User: The target is the integrase DNA-binding domain-containing protein from Paraglaciecola.

Target sequence: MPENRLKFTLRRLEKLEPVVKRTKFYDTENKGLVLEMFPTGAKFFRTIKRDGSSNRLITVTIGEFPSVTVEMAIKRHCELISEIINGID

Starting minibinder sequence: GIISLTEEIIKIFEKRGERKGVEAAKEFKEDVKKYSGEELKRAWLKALHPLIEAILEADPEDDPDDPDWVKILELMVEIQKLL

Nothing here is measured; every structure and every effect on binding is a model's prediction.

In the first trial, does Glu57Asp reduce how well the binder holds onto the target?

Model: No, the predicted hold becomes firmer, and this variant becomes the baseline, the design that the next trial builds on. Binder position 57, in helix 3, makes no lasting contact with the target as either glutamate or the shorter aspartate. The binder's Asp62 newly rests against target Thr59, so the benefit may be indirect, but the contacts don't establish a cause.

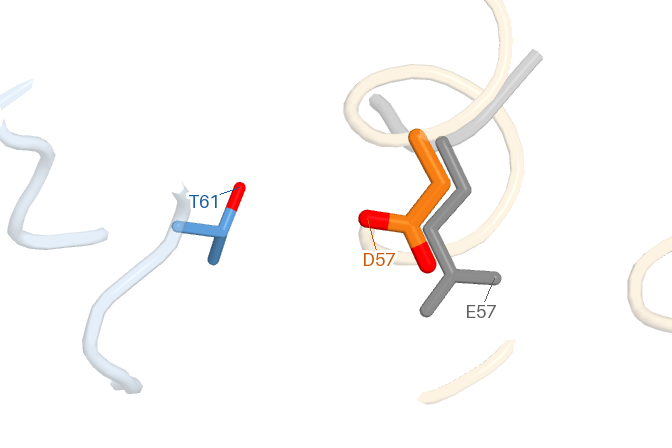
Glu57Asp is shown near target Thr61, with the old side chain in gray, the new one in orange and the target in blue. Throughout, dashed lines are the polar contacts of just the one model drawn; the text goes by what most predictions agree on, which may be fewer bonds.

User: Would swapping the baseline for the Ile52Trp variant improve our hit?

Model: No, it is a large predicted setback, so the baseline stays. The binder's Ile52, in helix 3, lies against target Phe38 and Phe44. With tryptophan there, the binder can't be placed reliably on the target. The double ring is probably too bulky for the space that isoleucine fills.

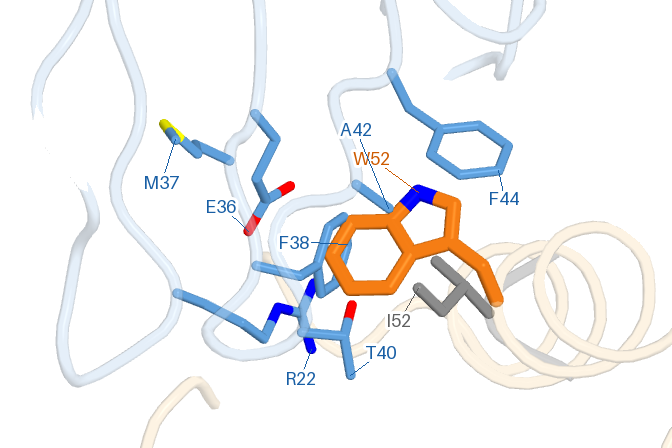
Ile52Trp is laid onto the earlier design's pose, near target residues including Phe38, Thr40, Ala42 and Phe44.

User: Should Leu73Ala together with Gln80Arg be avoided?

Model: Yes, predicted binding drops sharply, and neither is kept. In binder helix 4, Leu73 touches target Arg22, Phe38 and Pro39, while Gln80 sits against target Thr40 and hydrogen-bonds to its backbone. The variant has no dependable bound arrangement. Alanine may leave a gap and arginine may spoil the hydrogen bond, but this trial can't separate their effects.

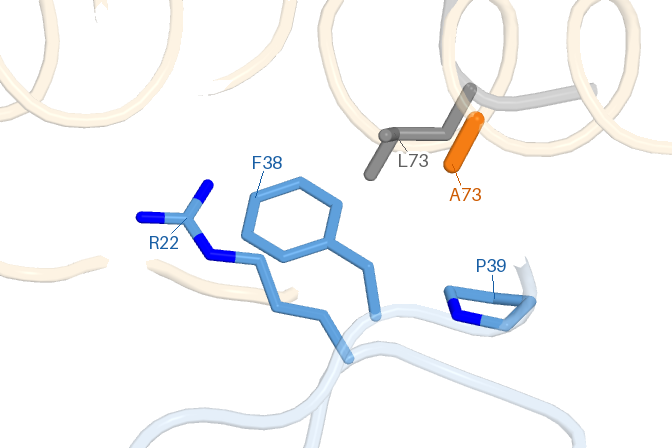
Leu73Ala is shown with target Arg22, Phe38 and Pro39.

User: Does the Glu53Met variant enhance binding?

Model: Yes, it enhances predicted binding and joins the baseline. Glu53, in binder helix 3, has no stable partner on the target, whereas methionine reaches target Phe44 and Thr61. A flexible, nonpolar side chain likely suits the aromatic ring and threonine's methyl group better than a charged one, extending the hydrophobic interface.

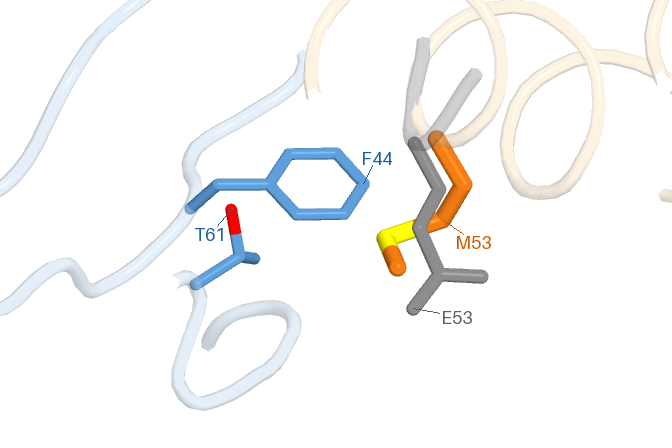
Glu53Met is shown with target Phe44 and Thr61.

User: Do Leu48Asn and Pro50Ala together loosen the binder's hold?

Model: No, the modelled hold becomes firmer, and both helix 3 mutations enter the baseline. The binder's Leu48 only leans on target Thr40, while asparagine keeps that contact and adds a hydrogen bond. Binder position 50 has no lasting target contact before or after, though alanine generally suits a helix better than proline. Either change could explain the gain, which comes despite a lost salt bridge between binder Asp59 and target Arg22.

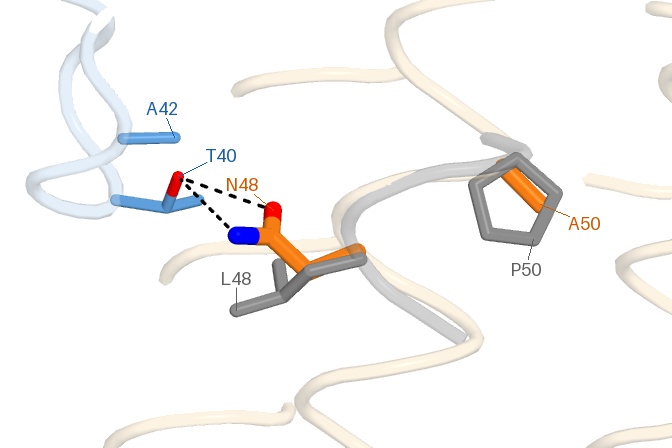
Leu48Asn and Pro50Ala are shown with target Thr40 and Ala42.

User: Would replacing the baseline with the Leu73Ile variant be an improvement?

Model: No, it is predicted to be a lateral change, so leucine stays. At this helix 4 position, both side chains meet target Arg22, Phe38 and Pro39. The patch appears to tolerate different branching when size and hydrophobicity are preserved.

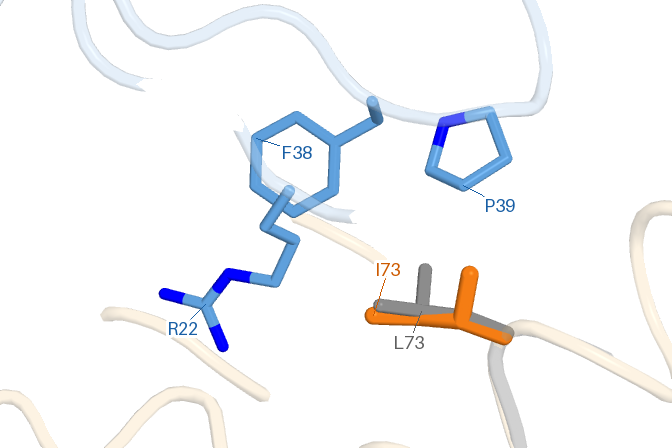
Leu73Ile is shown with target Arg22, Phe38 and Pro39.

User: Should Met76Gln be avoided?

Model: Not necessarily; it is neutral in the prediction, though it isn't carried forward. Met76, in binder helix 4, rests on target Thr40, which the more polar glutamine only grazes. That suggests this particular contact contributes little.

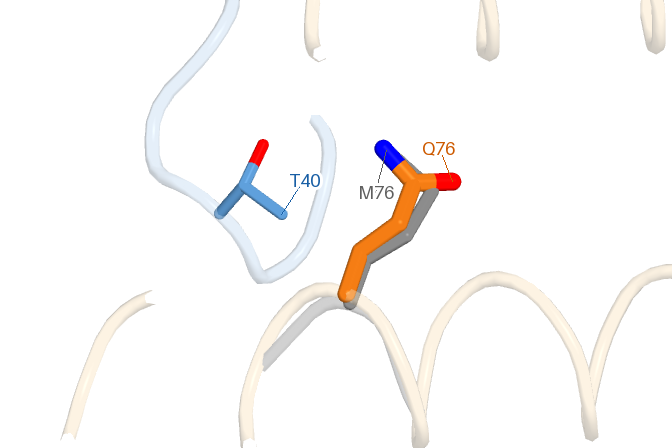
Met76Gln is shown with target Thr40.

User: Does the Asp62Trp variant strengthen binding?

Model: No, it reduces predicted binding, so aspartate stays. From a binder loop, Asp62 forms salt bridges with target Arg22, Lys24 and Arg46, despite the like charge of target Glu36 nearby. Tryptophan trades these for packing against target Arg22 and Phe38 and a backbone hydrogen bond to Arg22.

The surroundings shift too. Binder Pro60 and Glu61 gain hydrogen bonds to target Arg46 and Thr59, respectively, but binder Leu56 loses touch with target Arg46, and binder Pro64 and Leu73 with target Arg22. The new contacts apparently can't replace a negative charge in this basic cluster.

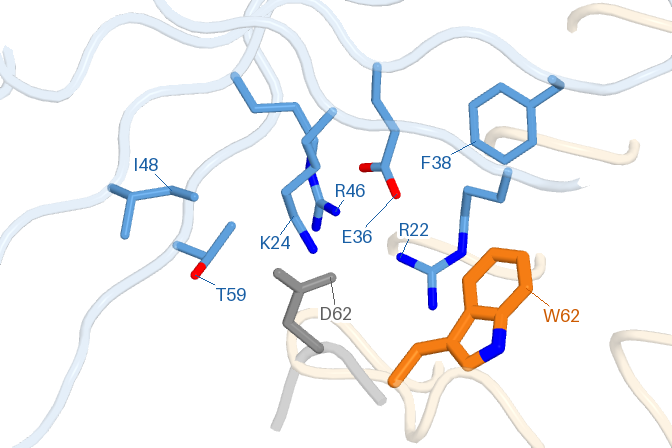
Asp62Trp is shown with target residues including Arg22, Lys24, Phe38 and Arg46.

User: Does Leu56Ser weaken the binder's hold?

Model: Yes, the predicted hold is reduced, and the mutation is dropped. Leu56, in binder helix 3, spans target Phe38, Phe44, Arg46 and Thr61. Serine merely brushes Arg46 and Thr61 and misses the rings, probably because it is too small and polar to cover them.

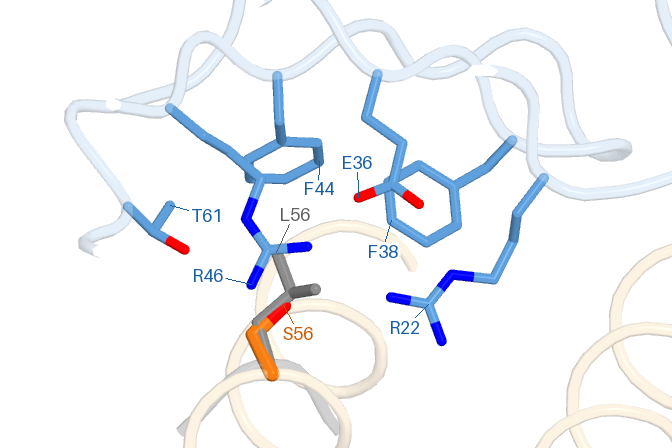
Leu56Ser is shown with target residues including Phe38, Phe44, Arg46 and Thr61.

User: Would swapping the baseline for the Ile52Phe variant improve our hit?

Model: No, the prediction is a large setback, so isoleucine stays. Phenylalanine keeps the contacts with target Phe38 and Phe44 and adds Thr40 and Ala42. Elsewhere, binder Leu56 gains a backbone hydrogen bond to target Arg46, and binder Asp65 a salt bridge with target Lys21.

However, binder Asn48 loses its hydrogen bond to target Thr40, binder His49 comes off target Phe44, and binder Asp62 loses its salt bridge with target Arg22. The ring seems to make room for itself by unsettling its neighbors.

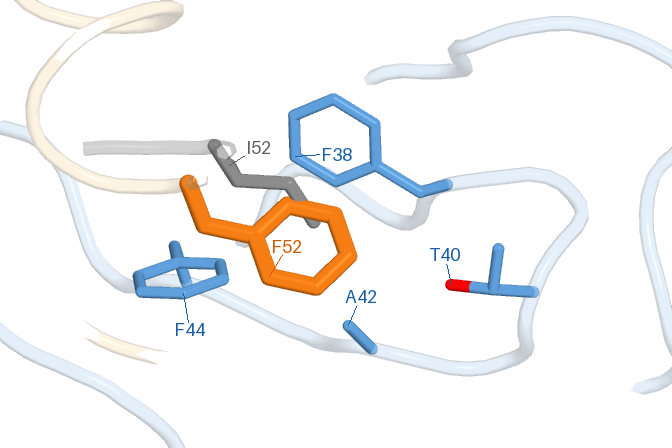
Ile52Phe is shown with target Phe38, Thr40, Ala42 and Phe44.

User: Is Pro64Ala a mutation to avoid?

Model: Not necessarily; computed binding is about the same, and the baseline stands. Proline and alanine both lie against target Arg22 from this binder loop, so proline's rigid ring seems unnecessary for the contact.

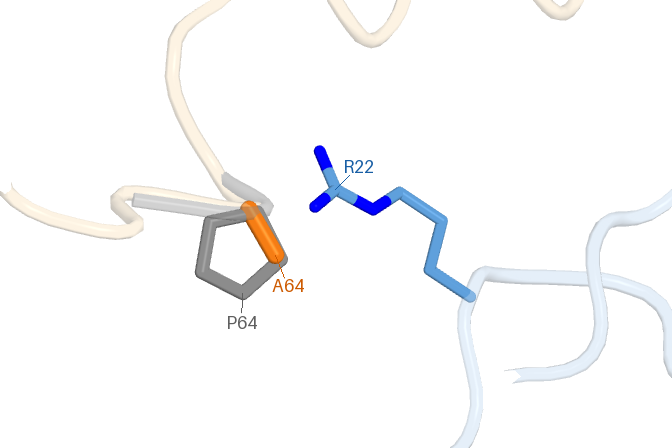
Pro64Ala is shown with target Arg22.

User: Does the Asp63Glu variant enhance binding?

Model: No, predicted binding is essentially unaltered, so aspartate remains. The binder's loop residue Asp63 only skims target Arg22, and glutamate finds no consistent partner. Binder Pro60 gains a backbone hydrogen bond to target Thr59 without evident benefit. A swap that preserves charge at the fringe of the interface plausibly matters little.

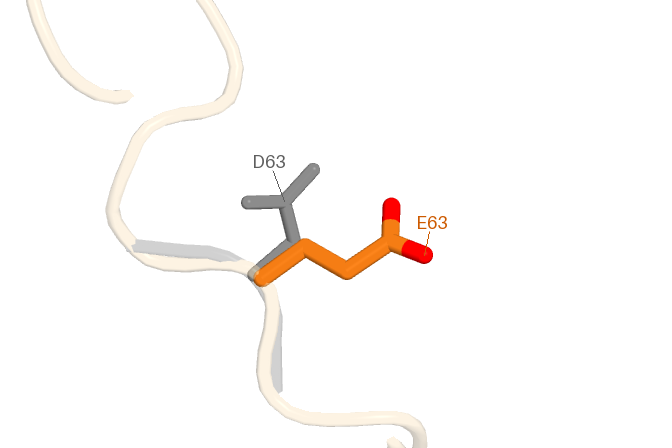
Asp63Glu is shown with no target residue close enough to be drawn.

User: Do Leu56Val and Asp62Glu together reduce the binder's hold?

Model: Yes, the modelled hold is reduced, and neither is adopted. Valine at binder position 56 keeps target Phe38 but gives up Phe44, Arg46 and Thr61. Glutamate at binder position 62 still pairs with target Arg22 and Arg46 and remains near Glu36, but loses Lys24. Binder Pro64 also slips off target Arg22. Valine's shorter reach, glutamate's extra length or both could be responsible.

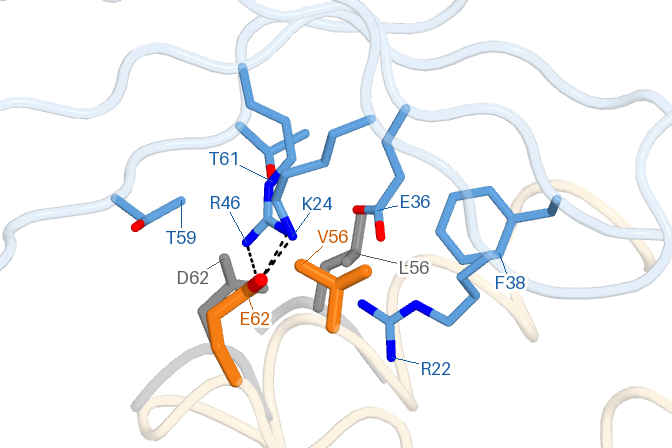
Leu56Val and Asp62Glu are shown with target residues including Arg22, Lys24, Phe38 and Arg46.

User: Would moving from the baseline to Asn48Gln be an improvement?

Model: No, it is a sideways step in the prediction, so asparagine stays. Glutamine preserves the hydrogen bond from binder helix 3 to target Thr40, while its packing shifts from Thr40 to target Ala42. Either amide seems able to serve here.

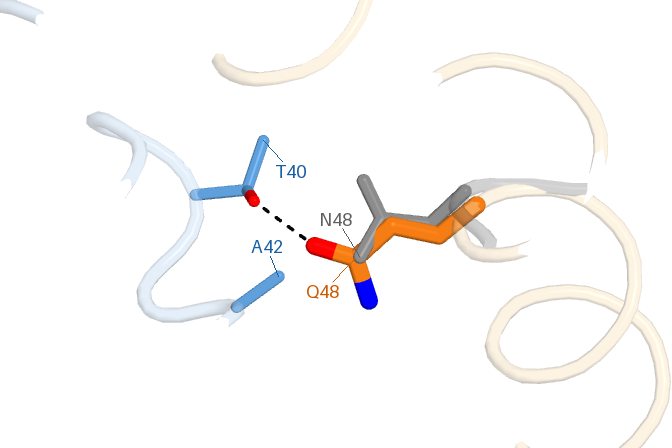
Asn48Gln is shown with target Thr40 and Ala42.

User: Should Leu56Ala be avoided?

Model: Yes, predicted binding drops, and leucine is retained. Like serine, alanine loses target Phe38 and Phe44 and scarcely reaches Arg46 and Thr61. Since alanine is nonpolar and favors helices, missing bulk is the likelier explanation for both results.

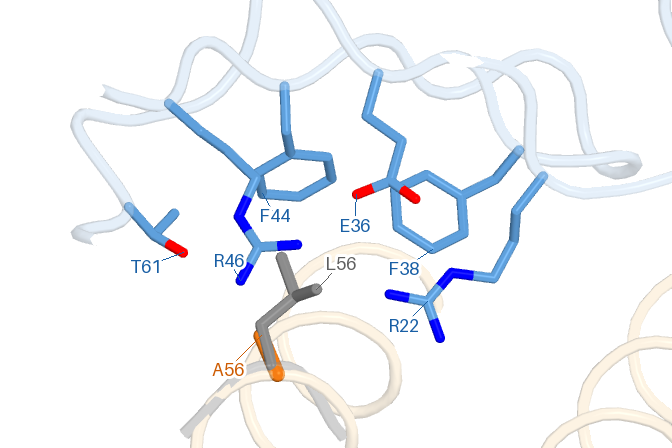
Leu56Ala is shown with target residues including Phe38, Phe44, Arg46 and Thr61.

User: Does the Ile52Tyr variant enhance binding?

Model: No, it greatly reduces predicted binding and is set aside. Tyrosine retains target Phe38 and Phe44, reaches Ala42 and hydrogen-bonds to Thr40. As with phenylalanine, binder Leu56 gains a backbone hydrogen bond to target Arg46, and binder Asp65 pairs with target Lys21.

Yet binder Asn48 and His49 lose their hydrogen bonds to target Thr40 and Glu64, respectively, and binder Leu73 parts from target Arg22. Tryptophan, phenylalanine and tyrosine all fare badly here, which points to a limit on size or shape.

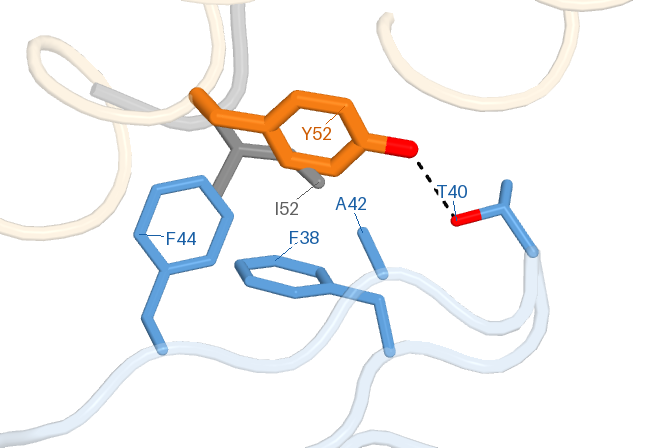
Ile52Tyr is shown with target Phe38, Thr40, Ala42 and Phe44.

User: Do Leu56Phe and Val77Thr together weaken the hold on the target?

Model: No, the predicted hold is about the same, and the baseline is unchanged. Phenylalanine at binder position 56 covers target Phe38, Phe44, Arg46 and Thr61, as leucine does. In binder helix 4, Val77 sits against target Pro39 and Thr40, which threonine hardly touches, and binder Leu73 also loses target Pro39. Position 56 appears to have room for a ring, although the mutations could be offsetting each other.

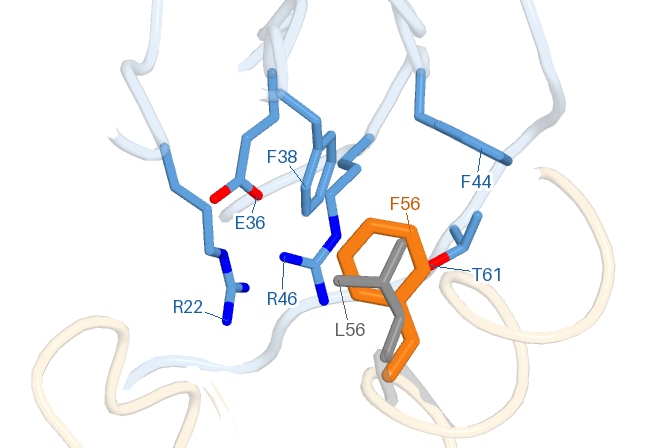
Leu56Phe is shown with target residues including Phe38, Phe44, Arg46 and Thr61.

User: Would swapping the baseline for the Pro64Glu variant improve our hit?

Model: No, it is predicted to be a lateral change, so proline stays. Glutamate in this binder loop keeps the contact with target Arg22 and adds a salt bridge with target Lys24, but it also approaches the negatively charged target Glu36. The attraction and repulsion may cancel.

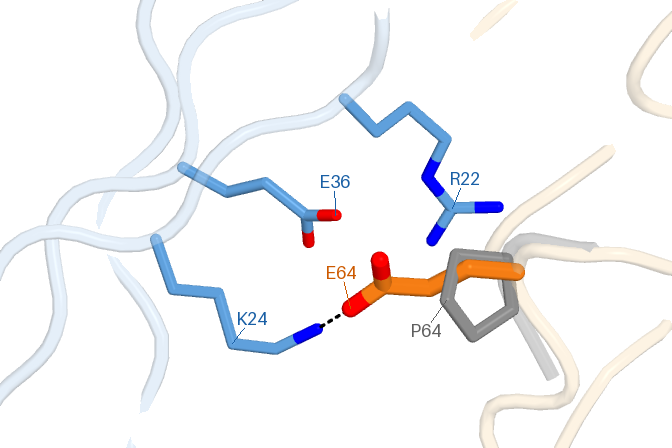
Pro64Glu is shown with target Arg22, Lys24 and Glu36.

User: Which design is best overall, and what does this target want from a binder?

Model: The best design carries Leu48Asn, Pro50Ala, Glu53Met and Glu57Asp. It is predicted to bind far better than the starting design, and its interface is modelled with confidence.

Final sequence: GIISLTEEIIKIFEKRGERKGVEAAKEFKEDVKKYSGEELKRAWLKANHALIMAILDADPEDDPDDPDWVKILELMVEIQKLL

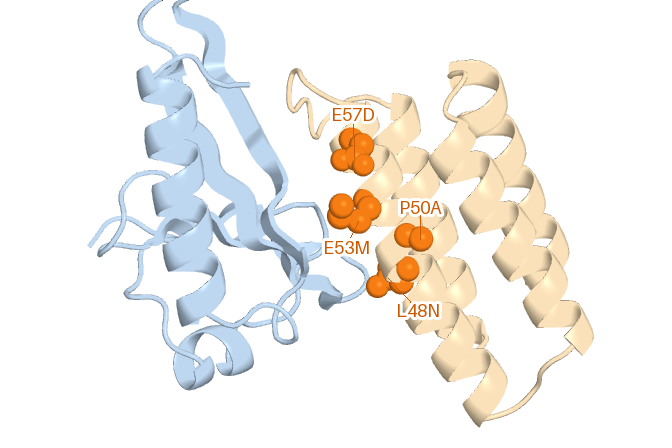
The final complex is shown with the target in pale blue, the binder in pale orange and the side chains that differ from the start as orange spheres.

The predictions favor a hydrophobic face on binder helix 3 covering target Phe38 and Phe44. That face does best with isoleucine at 52, methionine at 53 and a large nonpolar side chain such as leucine at 56. Beside it, an amide at binder position 48 hydrogen-bonds to target Thr40, though its benefit is never separated from that of Pro50Ala. Binder His49 touches target Phe44 and hydrogen-bonds to target Glu64, but is itself untested. Aspartate is favored over glutamate at binder position 57 for reasons that remain unclear.

In the binder loop, the predictions favor aspartate at 62, facing target Arg22, Lys24 and Arg46. In helix 4, leucine or isoleucine at 73 covers target Phe38 and Pro39, while binder Val77 and Gln80 meet target Thr40, with their individual importance unresolved. Binder positions 63, 64 and 76 tolerate the mutations tried.

The binder changes expected to weaken binding are aromatic rings at 52, small side chains at 56, tryptophan at 62, and the pairings of Leu56Val with Asp62Glu and Leu73Ala with Gln80Arg.